# Nanobody interface design against archaeal UPF0146 protein BME93_03835

This site on the archaeal UPF0146 protein BME93_03835 poses a mixed chemical problem. Hydrophobic side chains lie among acidic residues and loop backbone, so a binder has to cover the greasy surfaces without leaving nearby polar groups short of hydrogen-bond partners.

Target sequence: MAITGHKDLAEYILRLYRGKIVEVGIGKHPEVALLLKDRLDVTVTDVMCPRIHGIRFIRDDIFNPDIQIYKGASLIYSIRPPIDLQCAIASVARKVDADMIIRPFASERANIDKYFVESLVNYKDAAFYLYKRQVKER

Starting nanobody (VHH): QVQLVESGGGLVQAGGSLRLSCAASGFDFRTYNMAWFRRAPGKEREFVAAISAILGNTFYTDSVKGRFTISRDHAKNTVSLQMNSLRPEDTAVYYCATSDYATRKTYWGQGTRVTVSA

Computed backbone of the complex, before any changes:
């Protein structure tokens, strides 16, 4: 049921991003990260250690982040993050100059920092918000 | 049961100050991050400030940096928002919030109204 949305989100990421990718708040749902791990340098984070094999996991609280986990990432993404977590993710993404993708639960979307250009993306069965870092300040 | 009760809203002239408070119960306050959001008339709810549970790291939206200060008191299970140099644009209903990261659910208070007159 929810699997089709994960496949399409992963496909979108694979088409547009390279190198280091970080998922914040992996929880119990590794489906996207598992689809990415053989093509991209994927690290997943959470405050709770997941029961997941084959993916690099680092325990981290995005409200008290180890910034080195995120440095050099082309994309930081999160699936169904609580609304307050979205703001902390955006703070870190801004610091490390990464794009951000949020796939919110229902309509629970935070008003993200104006540093990013926000787009609603509908890609096949996946809908999510893309936050592109600004390359120019005009 | 998670309960968040905001207080301290009111009418204030531009340039003035207010202190909001949020009393929290029904969960282990020491381990949950706390946040303030606001909703201006006709707009979506927007992030204002957050404070982390363990280290007390603070986060602010750009428009309030330097004017608002979030703090928490573990003895009283309260989170506060000190709002200084208030502007008419700060007029909104202010909500206290916390999230359960295992269930991904956000809990909201009923809100407290802040009106800043010119």
């Amino acid at each position: 049921m929810a699997i089709t949305g994960h496949k399409d989100l992963a496909e979108y990421i694979l088409r547009l991003y390279r190198g280091k990718i970080v998922e914040v708040g992996i929880g119990k749902h590794p489906e996207v990260a598992l689809l990415l791990k053989d093509r991209l340098d994927v690290t997943v984070t959470d405050v709770m250690c997941p029961r997941i094999h084959g993916i690099r996991f680092i325990r981290d609280d995005i409200f008290n982040p180890d910034i080195q986990i995120y440095k050099g990432a082309s994309l930081i993404y999160s699936i169904r993050p609580p609304i307050d977590l979205q703001c902390a993710i955006a703070s870190v993404a801004r610091k490390v100059d990464a794009d951000m993708i949020i796939r919110p639960f229902a309509s629970e979307r935070a008003n993200i920092d104006k540093y990013f250009v926000e787009s609603l993306v509908n890609y096949k069965d996946a809908a999510f918000y893309l936050y592109k870092r600004q390359v120019k300040e005009r | 049961q998670v309960q968040l009760v905001e207080s301290g809203g009111g009418l204030v002239q531009a340039g003035g100050s207010l202190r909001l408070s949020c009393a929290a119960s029904g969960f282990d306050f020491r381990t949950y991050n706390m946040a303030w959001f606001r909703r201006a008339p006709g707009k979506e709810r927007e992030f204002v400030a957050a404070i982390s549970a363990i280290l007390g790291n603070t986060f602010y939206t750009d428009s309030v940096k330097g004017r608002f200060t979030i703090s928490r008191d573990h003895a009283k299970n309260t989170v506060s928002l000190q709002m200084n140099s208030l502007r008419p644009e700060d007029t909104a209903v202010y909500y206290c919030a916390t999230s359960d990261y295992a269930t991904r659910k956000t809990y909201w208070g009923q809100g407290t109204r802040v009106t800043v007159s010119a």

Each round makes one mutation in the parent sequence, the best design so far, and is compared with it. All structures and outcomes here are computed, and none is measured in a lab. Residues are numbered sequentially along each chain, not by an antibody scheme, and belong to the nanobody unless identified as the target's.

## The CDR loops along the target's surface

Round 1 makes L55→Q in CDR2, and predicted affinity stays about level. Glutamine rests against target N64 just as leucine does, and framework E46 picks up a hydrogen bond to target N111. Either a polar or a nonpolar side chain seems acceptable here, and the parent sequence keeps L55.

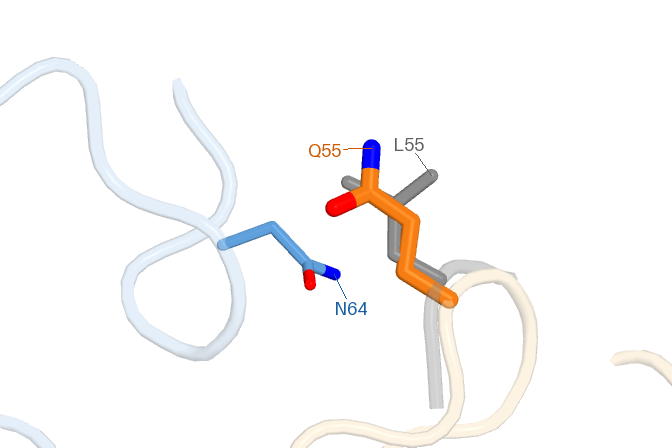
L55→Q beside target N64, with the old side chain in gray, the new one in orange and the target residue in blue. Here and below, any dashes link polar atoms that lie close in one sampled model; the text follows the consensus of the predictions, so the two can differ.

In round 2, N57→V in CDR2 weakens the modelled interaction. Asparagine hydrogen-bonds to the backbone of target F63 and to target N64, whereas the valine variant cannot be placed reliably. A valine side chain can make neither bond, which may account for the loss. N57 stays.

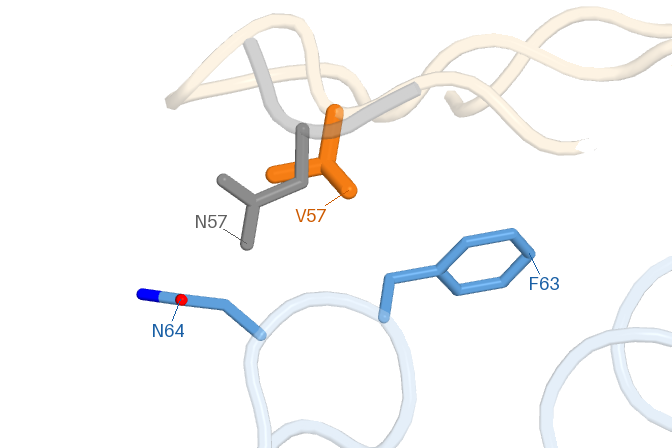
N57→V with target F63 and N64.

Round 3, N33→E in CDR1, is disfavored by the calculation. N33 lies against target F63, and with glutamate no dependable binding mode emerges. One plausible cause is the added negative charge near the target's acidic D61 and D84. The mutation is dropped.

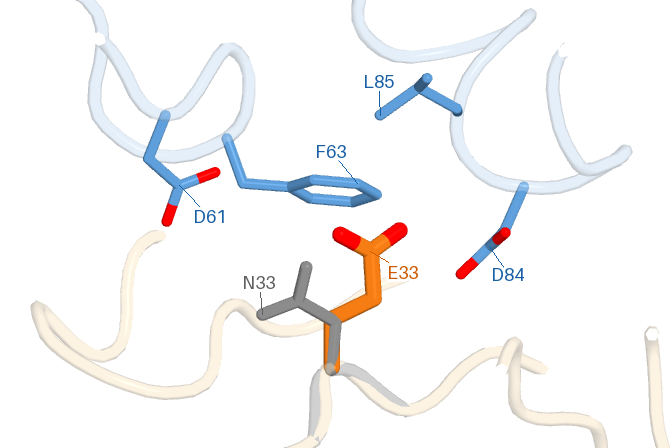
N33→E, laid onto the earlier design's pose, with target D61, F63, D84 and L85.

With T106→I in CDR3, round 4, predicted affinity falls. Threonine contacts target I83, but the more hydrophobic isoleucine leaves the geometry of the complex uncertain. Target D84 and E108 are also nearby, so the hydroxyl or the smaller size of threonine may matter. T106 is retained.

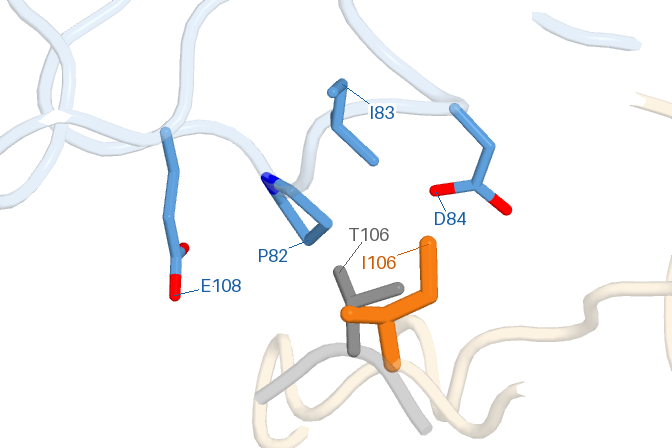
T106→I with target P82, I83, D84 and E108.

## CDR2 and the region around target F63

Round 5 tries F59→L in CDR2, and the predicted effect is neutral. The phenyl ring touches target F63 and S91, while leucine meets target C87 and A88 instead. A50 gains contact with target F63 and N57 with target N64, but F37 loses target D84 and S52 loses its hydrogen bond to target N64. These changes appear to cancel, and F59 remains.

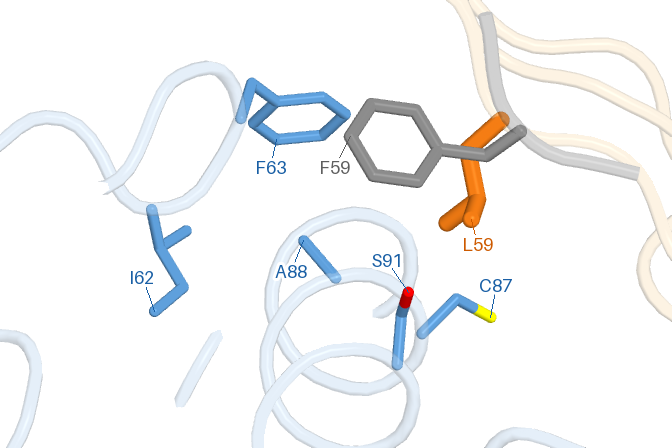
F59→L with target I62, F63, C87, A88 and S91.

In round 6, A50→G in CDR2 makes the modelled interface deteriorate. Alanine only grazes target F63, yet the glycine variant has no trustworthy placement. So faint a contact hardly explains the result, though glycine may make the local backbone too flexible. Alanine is kept.

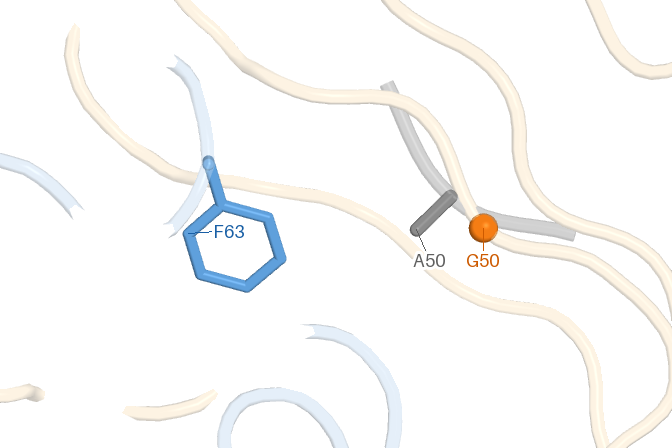
A50→G beside target F63.

Round 7 makes N57→S in CDR2, and predicted affinity rises sharply. The nanobody settles into a shifted position, where serine hydrogen-bonds to target D61 in place of asparagine's bonds to target F63 and N64. N33 trades its contact with target F63 for a hydrogen bond to target D84, while A50 meets target F63 and L55 reaches target D61. The contact of F37 with target D84 disappears, as does the salt bridge from E44 to target R109.

Given the result with valine, the likely advantage is a side chain that is both short and able to hydrogen-bond, although the benefit may be spread across the rearranged interface. S57 enters the parent sequence.

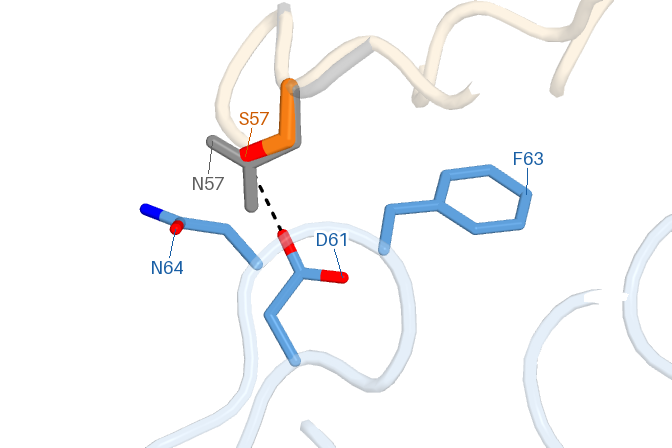
N57→S, with the old binder laid onto the new pose, beside target D61, F63 and N64.

F59→V, in round 8, has a strongly negative predicted effect. In the shifted complex, this CDR2 ring spans target F63, C87, A88 and S91, and with valine the model finds no convincing arrangement. Valine is probably too short to bridge that patch. The longer leucine is tolerated in round 5, though in the earlier parent sequence. F59 stays.

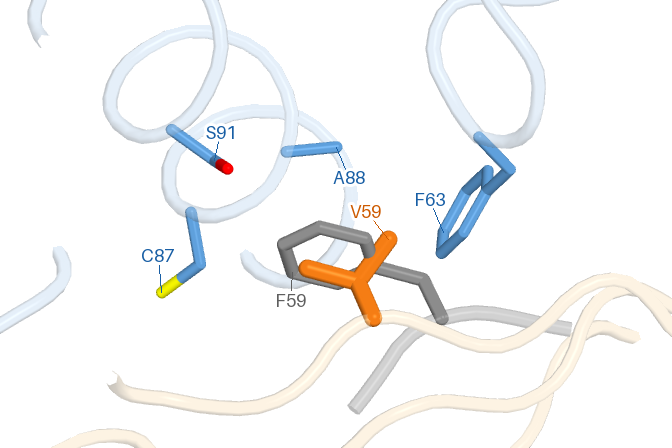
F59→V with target F63, C87, A88 and S91.

Round 9 introduces A53→V in CDR2, and the modelled interaction gets stronger. Neither residue makes a consistent contact with the target. Elsewhere, N33 regains target F63, L55 adds target V47, and S99 comes against target P82. The effect is presumably indirect, perhaps through the shape of the loop. V53 is carried forward alongside S57.

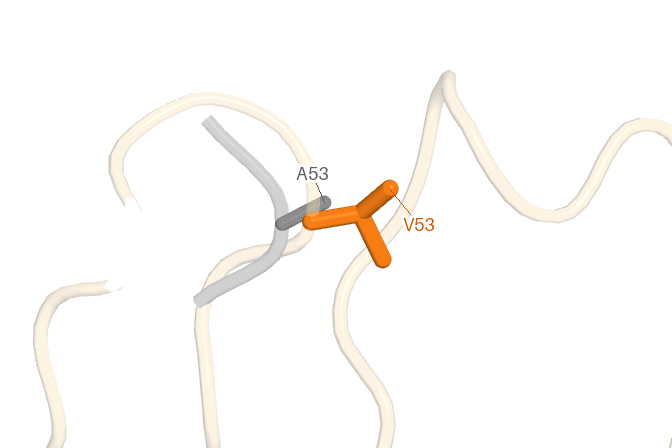
A53→V, with no target residue close enough to be drawn.

## CDR3 and the loop around target P82

In round 10, R104→L in CDR3 sends predicted affinity steeply down. Arginine lies against target R80, P82 and F105 and hydrogen-bonds to the backbone of target R80. Leucine preserves the packing but lacks that bond. Y101 also exchanges its hydrogen bond to target D46 for contact with target P82, and L55 loses target V47. Nonpolar contact alone seems insufficient here, and R104 is retained.

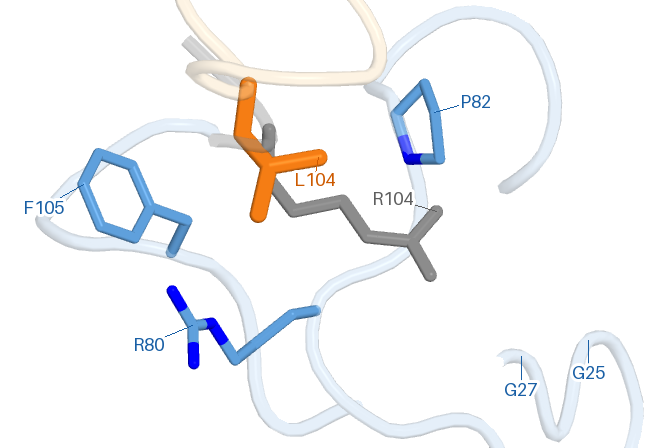
R104→L with target G25, G27, R80, P82 and F105.

Round 11, R104→I, is heavily disfavored by the calculation. Where arginine supplies both packing and a backbone hydrogen bond, isoleucine yields no reliable complex. Together, the two replacements suggest that this target loop needs arginine's reach and polar tip. The parent sequence is unchanged.

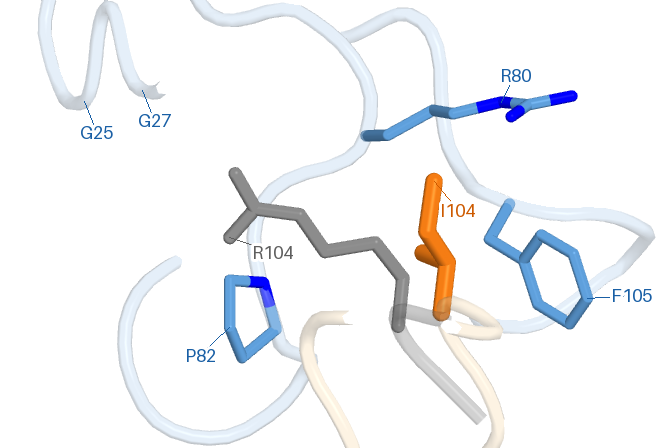
R104→I, laid onto the earlier design's pose, with target G25, G27, R80, P82 and F105.

S99→T in CDR3, round 12, leaves the modelled interaction about as strong as before. Both side chains touch target P82. Y101 gains contact with that proline but loses its bond to target D46, and N33 parts from target F63. The extra methyl group appears to fit without benefit, so S99 stays.

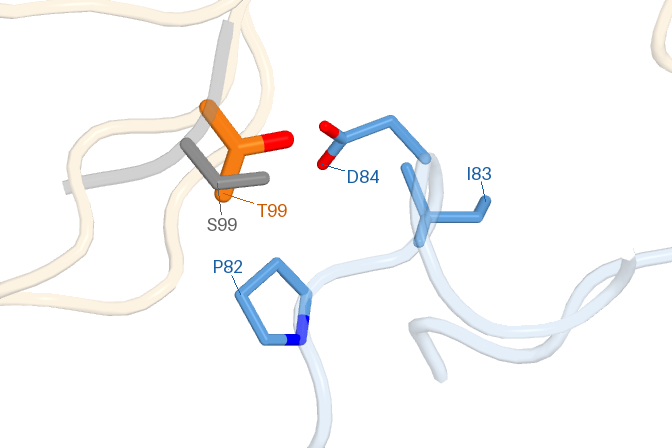
S99→T with target P82, I83 and D84.

## Aromatic side chains and their neighbors

Round 13 makes F59→Y in CDR2, with little change in predicted affinity. Tyrosine still covers target F63, C87 and A88, though not S91. F37 regains target D84, while Y101 loses its bond to target D46. The shared ring probably does most of the work, and the parent sequence keeps phenylalanine.

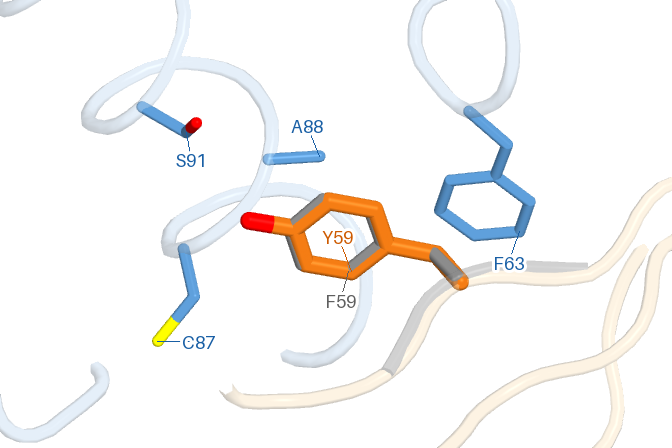
F59→Y with target F63, C87, A88 and S91.

With S52→V in CDR2, round 14, the modelled interface deteriorates badly. Valine contacts target F63 as serine does, and the only contact lost is the bond from Y101 to target D46. That bond also disappears in neutral rounds, so the contacts do not explain the drop. Crowding or loss of the hydroxyl may contribute. S52 remains.

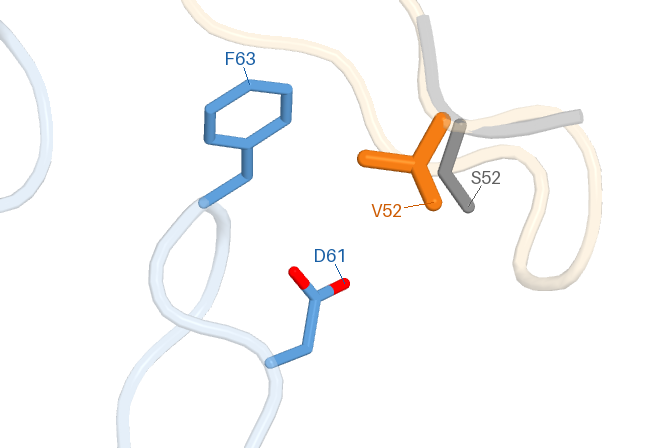
S52→V with target D61 and F63.

In round 15, Y101→K in CDR3 has an essentially neutral predicted effect. Tyrosine's hydrogen bond to target D46 goes, and lysine finds no lasting partner despite its complementary charge. I54 gains target M48, while N33 loses target F63 and L55 loses target V47. The tyrosine bond therefore looks dispensable, but lysine offers no advantage and is not adopted.

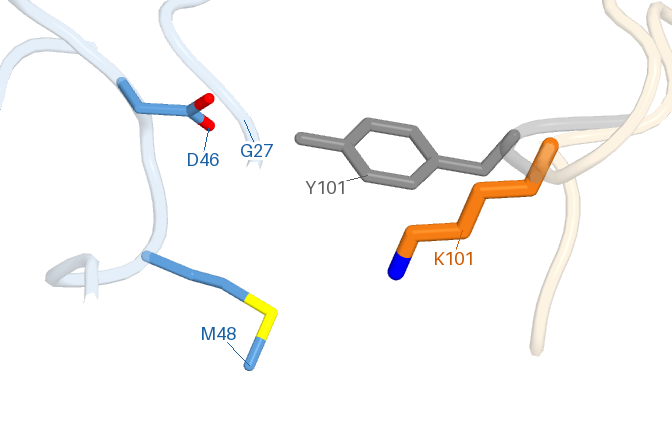
Y101→K with target G27, D46 and M48.

## The whole interface

The best design combines N57→S and A53→V. The calculation strongly favors it over the starting nanobody, and its interface is predicted with confidence.

Final sequence: QVQLVESGGGLVQAGGSLRLSCAASGFDFRTYNMAWFRRAPGKEREFVAAISVILGSTFYTDSVKGRFTISRDHAKNTVSLQMNSLRPEDTAVYYCATSDYATRKTYWGQGTRVTVSA

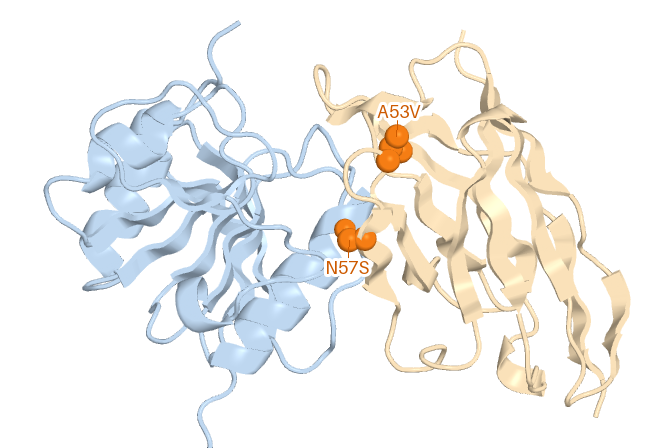
The whole final complex, with the target in pale blue, the binder in pale orange and the side chains changed by A53→V and N57→S as orange spheres.

The predictions favor a binder that surrounds target F63 with compact residues (N33, A50 and S52) and bridges from it to the target helix at C87 and A88 with a large hydrophobic side chain at position 59. Phenylalanine and tyrosine serve about equally there, as does leucine in the starting design. Position 57 does best with a short hydrogen-bonding serine facing target D61, and valine is preferred to alanine at 53, apparently as indirect support.

In CDR3, the predictions favor arginine at 104, which reaches the backbone of target R80 while lying against target P82 and F105. They also favor threonine at 106, which hydrogen-bonds to target E108 and joins framework F37 and W108 around target I83. Positions 55, 99 and 101 each tolerate the one alternative tried.

The changes predicted to be worth avoiding are glutamate at 33, glycine at 50, valine in place of the ring at 59, and branched aliphatic side chains in place of the polar ones at 52, 57, 104 and 106.